Mutating an antibody Fv against an archaeal PadR protein

The target is an archaeal protein containing the N-terminal domain of a PadR transcription regulator. Its binding site spans helices, strands and loops, and mixes aromatic side chains with positively charged ones.

Target sequence: MVKNHLDLIILRLLKSKPRWGYEVNLEIRDRFKVYLSAGTLYPLLHSMEEKGYLQAVWEAEGGRGRKVYRITPRGEEFLTAGARAAEEFLRRIQYEAEIGPFQQKHV

Starting Fv: VH: QVQLVQSGAEVKKPGASVKVSCKASGYTFTPYDMHWVRQAPGQGLEWMGRIVPFNGSTKYAPRLQDRVTMTRDTSTSTVYMELSSLRSEDTAVYYCAREDFWSLAYWGQGTTVTVSS VL: DVVMTQSPLSLPVTLGQPASISCKSSQSLEASEEDYMLNWFQQRPGQSPRRLIYWVSDRASGVPDRFSGSGSGTDFTLKISRVEAEDVGVYYCMQSLHDPFTFGQGTRLEIK

Computed backbone of the complex, before any changes:
Amino acid sequence: MVKNHLDLIILRLLKSKPRWGYEVNLEIRDRFKVYLSAGTLYPLLHSMEEKGYLQAVWEAEGGRGRKVYRITPRGEEFLTAGARAAEEFLRRIQYEAEIGPFQQKHV
Amino acid sequence: QVQLVQSGAEVKKPGASVKVSCKASGYTFTPYDMHWVRQAPGQGLEWMGRIVPFNGSTKYAPRLQDRVTMTRDTSTSTVYMELSSLRSEDTAVYYCAREDFWSLAYWGQGTTVTVSS
Amino acid sequence: DVVMTQSPLSLPVTLGQPASISCKSSQSLEASEEDYMLNWFQQRPGQSPRRLIYWVSDRASGVPDRFSGSGSGTDFTLKISRVEAEDVGVYYCMQSLHDPFTFGQGTRLEIK
């Protein structure tokens, strides 16, 4: 289930701050308990770049240069739409489960 | 401060199995994958596979996947590699190595496994 | 499997002189733009391998700055600017993008 929404998860992580690919992997592992190899994660990041959801820029500091990913305006639009869809889905599930005798009985 | 301490040398006959241990210390065990690499006498390095200690998930080299099993014990911070149906060409030094940056950052001292008829 | 090919396989070098080792992969090692999963290890006689460089050019902690890496695509190079006696050993490249991880054959560096 989490794997079906990795793109939204990655965008949410990158919205909070820019991150390099290994850091994205560590955050996904820590927060969602999903392991990703380099050969799995980087094709996904590349696909998201091609779709315009994120971009990579090079950051150098003390000989520790890294490709750092950041969300784009198009990526933020996609994330917002996906978050709204997920919220609406959860609201409908909760509505069905939380319909009290008051509303359930009279509908 | 990271240390990987492996079990001692083994001598086996063809057809037997061997199980090598690698005890980790000096870091939080479960977030970092452990790899196994072997080196036949006078030869180069061969990657055997990796295990995710967090959930026990494994990936094996295709040449070995029918004979290798990797496990871990999180309570003792130990990973294990078992190789079955041993052949003389399995004679090698077996290393555990901890992943960092999708690379092999820290290496155990190696375990010599000798398979002799 | 990605084939990793090193050259030379034997490298006699005079103390204080530079050394250069080539590593070529059968497939691109590009993970992302300009990022390649290419690693270098040193194995001194009788010792375990030691990581020197990861991600083409990033030196591991404690590795002297006389070691440097470069390259892209399928062609990579390890350089030692001034060889010292302690540099004797076998050097391996390894790719870590594609499973299975694969090593080059090794380059034996010797002082002549």
């Amino acid at each position: 289930m989490v794997k079906n929404h990795l793109d939204l998860i990655i965008l949410r992580l990158l919205k909070s701050k820019p991150r390099w690919g290994y850091e994205v992997n560590l955050e996904i592992r820590d927060r969602f308990k999903v392991y990703l190899s380099a050969g799995t994660l980087y094709p996904l990041l590349h696909s998201m770049e091609e779709k315009g959801y994120l971009q990579a820029v090079w950051e150098a500091e003390g000989g520790r240069g890294r490709k750092v990913y950041r969300i784009t305006p198009r990526g933020e639009e996609f994330l917002t739409a996906g978050a709204r869809a997920a919220e609406e889905f959860l609201r409908r599930i909760q509505y069905e489960a939380e319909i009290g005798p008051f509303q359930q009985k009279h509908v | 401060q990271v240390q990987l301490v492996q079990s001692g040398a083994e001598v086996k006959k063809p057809g037997a199995s061997v199980k090598v241990s690698c005890k980790a210390s000096g870091y939080t065990f479960t977030p970092y994958d452990m790899h196994w690499v072997r080196q036949a006498p006078g030869q180069g390095l061969e990657w055997m596979g990796r295990i995710v200690p967090f959930n026990g998930s494994t990936k094996y080299a295709p040449r070995l996947q029918d004979r290798v099993t990797m496990t871990r014990d999180t309570s003792t911070s130990t990973v294990y590699m078992e190789l079955s149906s041993l052949r003389s060409e399995d004679t090698a030094v077996y290393y555990c190595a901890r992943e960092d940056f999708w690379s092999l950052a820290y290496w155990g001292q190696g375990t010599t496994v000798t398979v002799s008829s | 499997d990605v084939v990793m090919t090193q050259s030379p396989l034997s490298l006699p070098v005079t103390l204080g002189q530079p050394a250069s080792i080539s590593c070529k992969s059968s497939q691109s090692l590009e993970a992302s733009e300009e990022d390649y999963m290419l690693n270098w290890f040193q194995q001194r006689p009788g010792q375990s391998p030691r990581r020197l460089i990861y991600w083409v050019s990033d030196r591991a902690s404690g590795v002297p700055d006389r070691f440097s890496g470069s390259g892209s695509g399928t062609d990579f190079t390890l350089k030692i600017s001034r060889v010292e006696a302690e540099d004797v050993g076998v050097y391996y490249c390894m790719q870590s993008l594609h499973d299975p991880f694969t090593f080059g054959q090794g380059t034996r560096l010797e002082i002549k």

Numbering is sequential along each chain. Binder residues are marked VH or VL, and all others belong to the target. Every structure and binding outcome here is predicted by computer, and none is measured.

Mutant 1 changes VL alanine 31, which rests against target Tyr42, to phenylalanine. Is this likely to reinforce the interaction?

Prediction: No, it likely undermines it, and the starting design remains the current lead. The mutant has no reliably modelled binding position, perhaps because there is too little room beside Tyr42 for another ring.

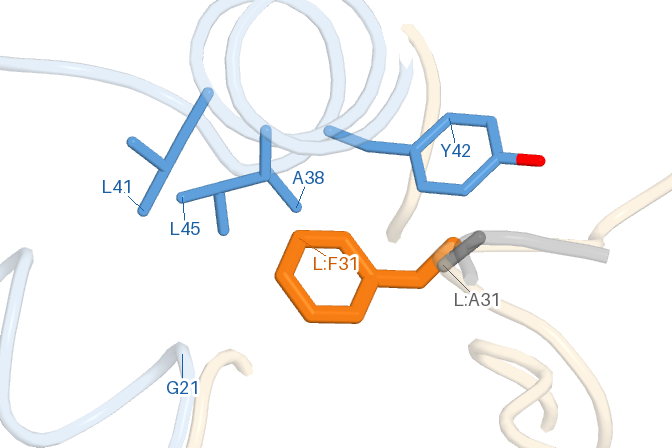
VL alanine 31 (gray) to phenylalanine (orange), with target residues including Ala38, Leu41 and Tyr42 in blue. Dashes in these pictures mark polar contacts in a single prediction; the text goes by what most predictions agree on, which may be fewer bonds.

Mutant 2 changes VH phenylalanine 101 to tryptophan and VL aspartate 35 to glutamine. The phenylalanine contacts Trp20 and Tyr22, its backbone hydrogen-bonding to the latter, while the aspartate grazes Lys67. Claim: mutant and current lead bind about equally. True or false?

Prediction: False; the mutant binds worse and is dropped. Its placement on the target is uncertain. The larger ring or the lost charge could be responsible.

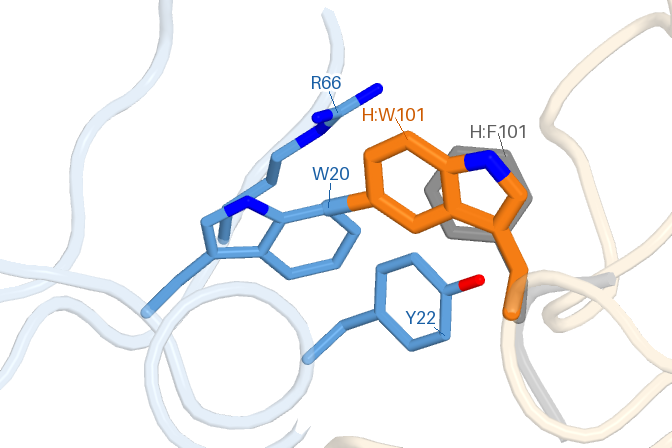
VH phenylalanine 101 to tryptophan, with target Trp20, Tyr22 and Arg66.

Mutant 3 changes VH proline 31, whose backbone hydrogen-bonds to Arg29, to glutamine. Is binding better, worse or the same?

Prediction: Better, and this becomes the current lead. The backbone bond persists, while VH Arg50 gains contact with Tyr35 and VL Leu97 with Gly39. The Fv may settle differently, since the glutamine's own contacts do not explain the gain.

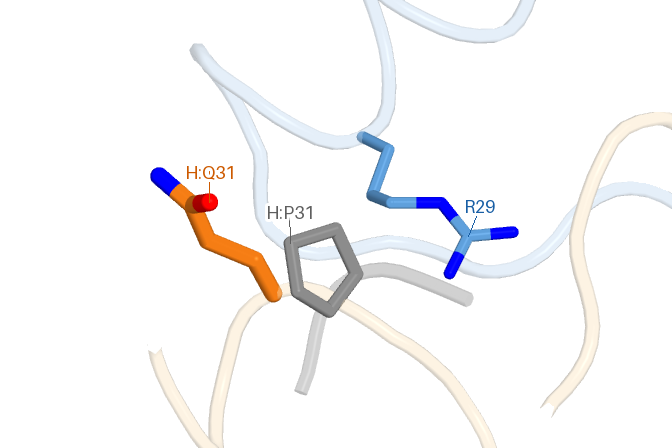
VH proline 31 to glutamine, with target Arg29.

Mutant 4 changes VH arginine 50, now lying against Tyr35, to tryptophan. What is the likely effect?

Prediction: Likely a loss in binding, so arginine stays. No dependable bound arrangement emerges. A rigid indole may not fit where a flexible arginine can.

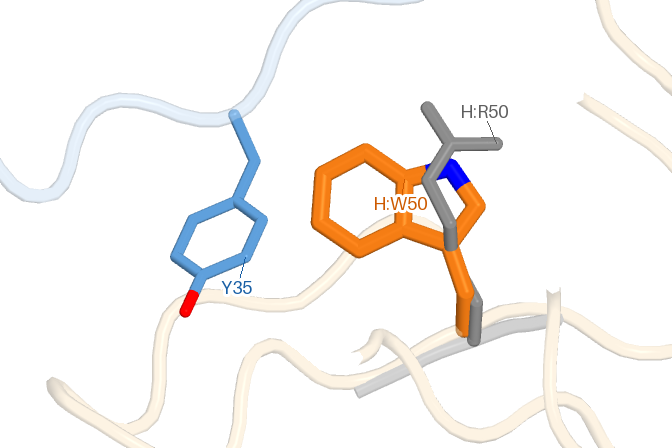
VH arginine 50 to tryptophan, with target Tyr35.

Mutant 5 changes VL serine 32 to arginine and VL tryptophan 55 to tyrosine. The serine touches Tyr42, and the tryptophan touches Trp20 and Tyr22. Is the interaction likely to be reinforced?

Prediction: No, it is likely undermined, and neither mutation is kept. The arginine reaches Tyr42, Lys67 and Tyr69 and hydrogen-bonds to the Lys67 backbone. However, the tyrosine retains only Trp20, and VL Asp35 loses a salt bridge to Arg64. These losses may outweigh the added contacts.

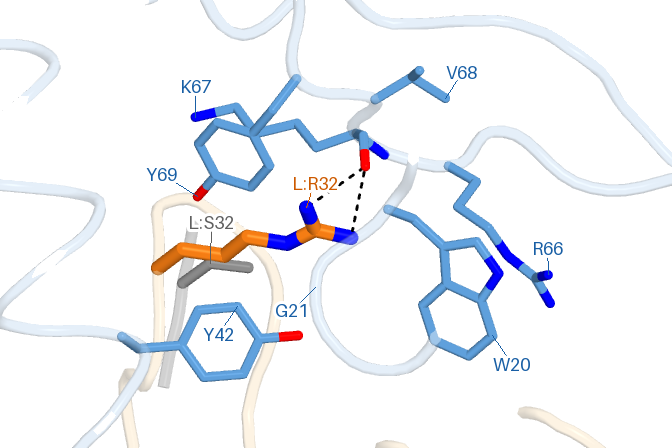
VL serine 32 to arginine, with target residues including Tyr42, Lys67 and Tyr69.

Mutant 6 changes VH phenylalanine 54, which lies against Lys33, to tyrosine, and VL aspartate 35, the partner of Arg64, to methionine. Claim: mutant and current lead bind about equally. True or false?

Prediction: True, about equally, so the current lead stands. The tyrosine keeps the Lys33 contact, and the methionine trades the salt bridge for packing against Tyr42. The exchange may roughly balance.

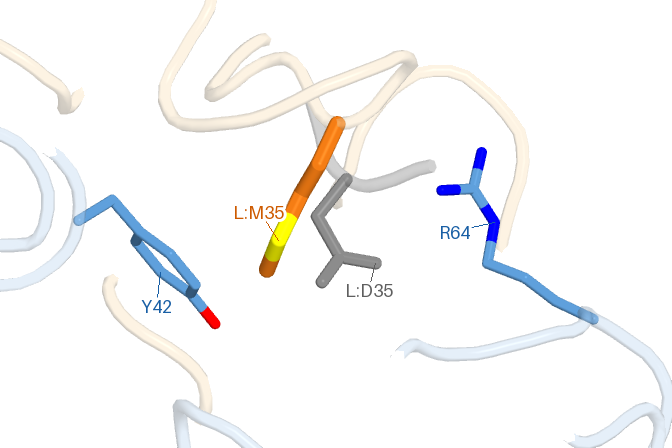
VL aspartate 35 to methionine, with target Tyr42 and Arg64.

Mutant 7 changes VH phenylalanine 101, the ring against Trp20 and Tyr22, to histidine. Does it bind better than the current lead, worse or the same?

Prediction: Better, and histidine is carried forward. It keeps the packing and backbone hydrogen bond with Tyr22 but leaves Trp20. The VL Ala31 backbone gains a hydrogen bond to His46, while several contacts disappear, including a salt bridge from VH Asp33 to Arg29. A smaller, more polar ring may suit this spot, though the contacts give no clear explanation.

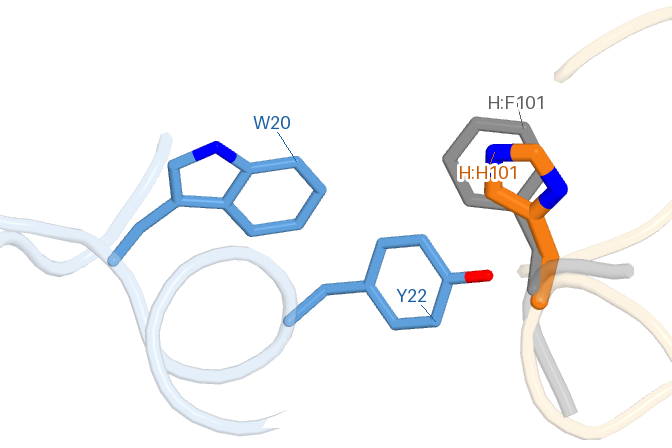
VH phenylalanine 101 to histidine, with target Trp20 and Tyr22.

Mutant 8 changes VH valine 52, which touches Tyr35, to isoleucine, and VL leucine 97, which touches Ala38, to methionine. What is the likely effect?

Prediction: Likely a gain in binding, and both mutations join the current lead. Both contacts survive, and the methionine adds packing and a backbone-to-backbone hydrogen bond with Gly39. VH Asp33 regains Arg29, VH Arg50 regains Tyr35, and VH Asn55 hydrogen-bonds to the Lys33 backbone. Modest hydrophobic reshaping seems to improve the fit, but neither mutation can be credited alone.

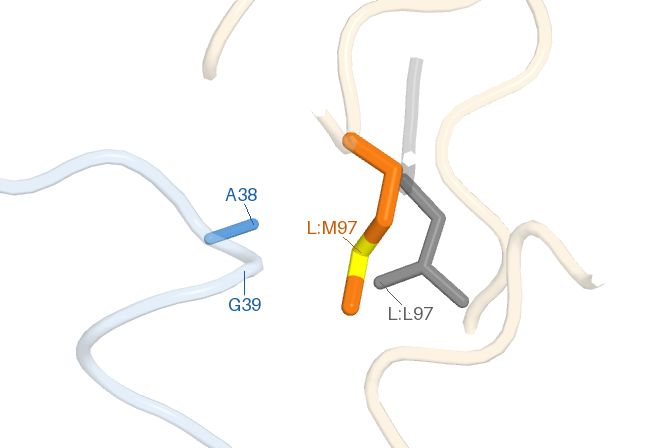
VL leucine 97 to methionine, with target Ala38 and Gly39.

Mutant 9 changes VH tryptophan 102 to histidine, VL serine 32 to leucine and VL phenylalanine 101 to serine. The tryptophan contacts Tyr22, Asn25, Ser37, Ala38, Leu41 and Tyr42 and hydrogen-bonds to the Leu36 backbone. VL Ser32 touches Tyr42, and VL Phe101 grazes Tyr35. Are these mutations likely to reinforce the interaction?

Prediction: No, they likely undermine it severely, and all are dropped. The complex cannot be modelled with confidence. Histidine probably cannot fill the tryptophan's space, although the other mutations may contribute.

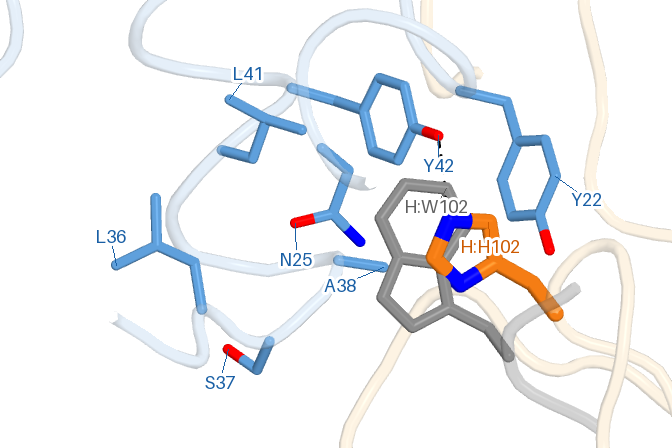
VH tryptophan 102 to histidine, with target residues including Tyr22, Leu36 and Tyr42.

Mutant 10 changes VH tyrosine 32 to proline, VH phenylalanine 54 to leucine and VL methionine 97 to isoleucine. The tyrosine skims Arg29, the phenylalanine meets Lys33, and the methionine meets Ala38 and Gly39. Claim: binding stays about equal. True or false?

Prediction: False; the mutant binds worse and is set aside. Leucine and isoleucine preserve their predecessors' contacts, proline makes no lasting one, and VL Ala31 loses its bond to His46. Proline might distort its loop, but the cause is not isolated.

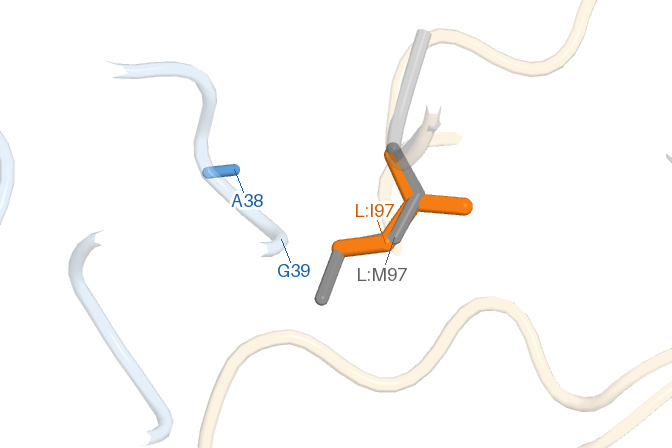
VL methionine 97 to isoleucine, with target Ala38 and Gly39.

Mutant 11 changes VL alanine 31 to valine. The alanine touches Tyr42 and bonds through its backbone to His46. Is binding better, worse or the same?

Prediction: Much worse, so alanine stays. Valine touches Ala38 and Tyr42, but the His46 bond disappears, as do the VL Glu33 salt bridge to Lys67 and the VL Met97 bond to Gly39. Together with mutant 1, this suggests that extra bulk here displaces the surrounding loops.

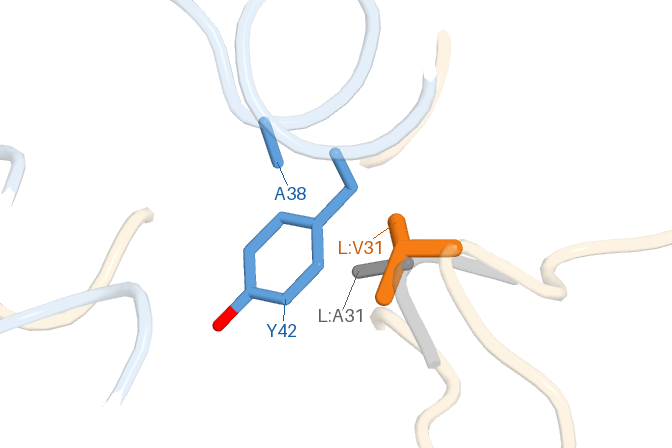
VL alanine 31 to valine, with target Ala38 and Tyr42.

Mutant 12 changes VH arginine 50, which contacts Tyr35, to lysine, and VL aspartate 58, which forms salt bridges with Arg64 and Arg66, to serine. What is the likely effect?

Prediction: Likely a loss in binding, and the current lead stands. Lysine finds no stable contact, and serine only brushes Arg66. VH Glu99 also loses Tyr35, and VH Asn55 its bond to Lys33. Removing a negative charge beside two arginines is plausibly costly, though the lysine may share the blame.

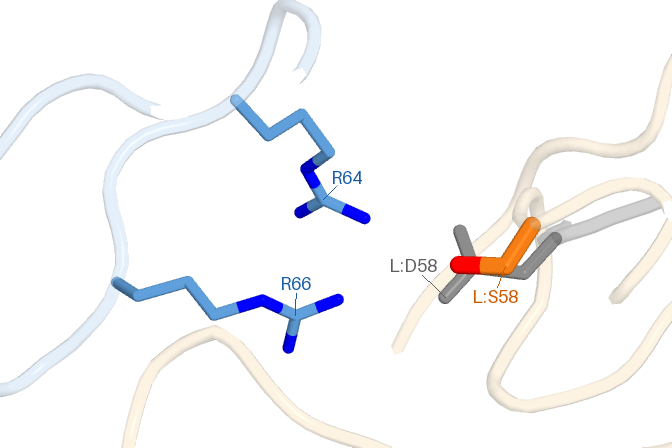
VL aspartate 58 to serine, with target Arg64 and Arg66.

Mutant 13 changes VL serine 96, in marginal contact with Ala38, to isoleucine. Is the interaction likely to be reinforced?

Prediction: No, it is likely much weakened, so serine stays. Contact with Ala38 remains marginal, and VH Glu99 loses its hydrogen bond to Tyr35. That hardly explains so large a drop, but the branched side chain may crowd the antibody's own loops.

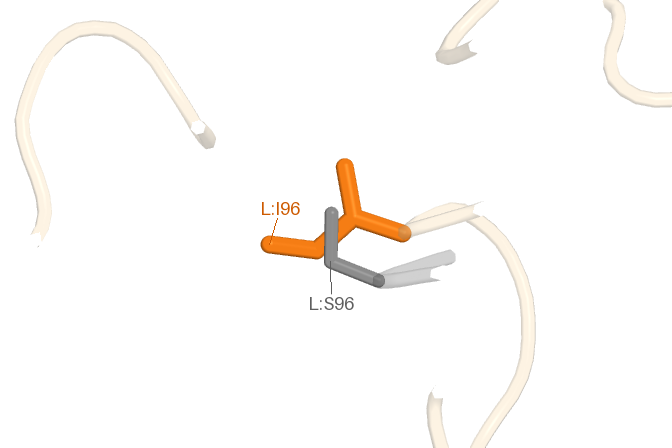
VL serine 96 to isoleucine, with no target residue near enough to draw.

Mutant 14 changes VH glutamine 31 to proline, VH aspartate 33 to leucine and VL proline 100 to threonine. The glutamine now only grazes Arg29, the aspartate forms a salt bridge with it, and VL Pro100 has no persistent target contact. Claim: mutant and current lead bind about equally. True or false?

Prediction: False; the mutant binds better and becomes the current lead. VH Pro31 rests against Arg29 and hydrogen-bonds through its backbone to Tyr35. The leucine also meets Tyr35, while the threonine makes no lasting contact. This packing may outweigh the lost salt bridge and the contacts given up by VH Arg50, VH Asn55 and VH Glu99. Glutamine was favored in mutant 3, so proline may depend on its new neighbors or simply be carried by the other mutations.

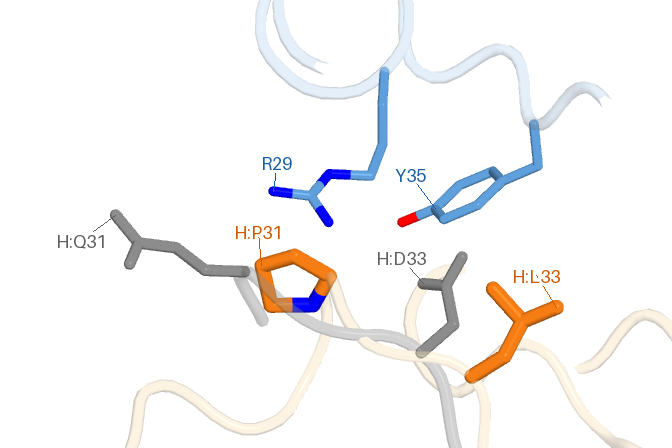
VH glutamine 31 to proline and VH aspartate 33 to leucine, with target Arg29 and Tyr35.

Mutant 15 changes VH phenylalanine 54, against Lys33, to glycine, and VH histidine 101, against Tyr22, to lysine. Is binding better, worse or the same?

Prediction: Worse, and neither mutation is kept. Glycine scarcely reaches Lys33. The new lysine contacts Trp20 and Tyr22 and keeps the backbone bond, but brings positive charge near Arg66. Lost packing, repulsion or both could explain the decline.

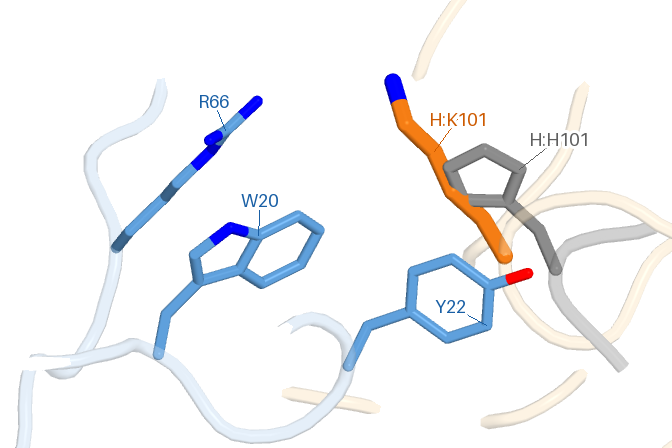
VH histidine 101 to lysine, with target Trp20, Tyr22 and Arg66.

Mutant 14 is the best design overall, with a confidently modelled interface and far better predicted binding than the start. It differs from the start by VH Leu33, VH Ile52, VH His101, VL Met97 and VL Thr100.

Final Fv: VH: QVQLVQSGAEVKKPGASVKVSCKASGYTFTPYLMHWVRQAPGQGLEWMGRIIPFNGSTKYAPRLQDRVTMTRDTSTSTVYMELSSLRSEDTAVYYCAREDHWSLAYWGQGTTVTVSS VL: DVVMTQSPLSLPVTLGQPASISCKSSQSLEASEEDYMLNWFQQRPGQSPRRLIYWVSDRASGVPDRFSGSGSGTDFTLKISRVEAEDVGVYYCMQSMHDTFTFGQGTRLEIK

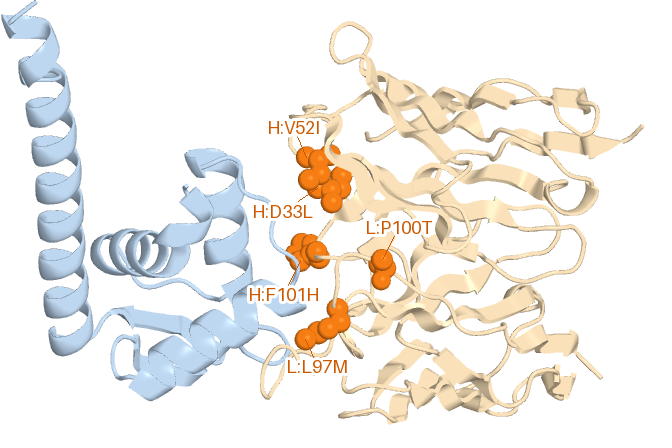
The final complex, with the target pale blue, the binder pale orange and side chains that differ from the start as orange spheres.

The predictions favor a binder built around aromatic packing: VH Trp102 among Tyr22, Ala38 and Tyr42, a compact histidine at VH 101 against Tyr22, and VL Trp55 across Trp20 and Tyr22. Around these they favor hydrophobic side chains at VH 33 and VH 52 for Tyr35, a ring at VH 54 for Lys33, and methionine at VL 97 for Gly39. Acidic residues at VL 33 and VL 58 complement Lys67 and Arg64. Apart from the histidine, these preferences rest on combined mutations or modelled contacts, so each is tentative.

The predictions argue most directly against added bulk at VL 31 and VL 96, where alanine and serine are preferred, and against tryptophan at VH 50. Less certainly, they disfavor shrinking VH Trp102 or placing positive charge near Arg66.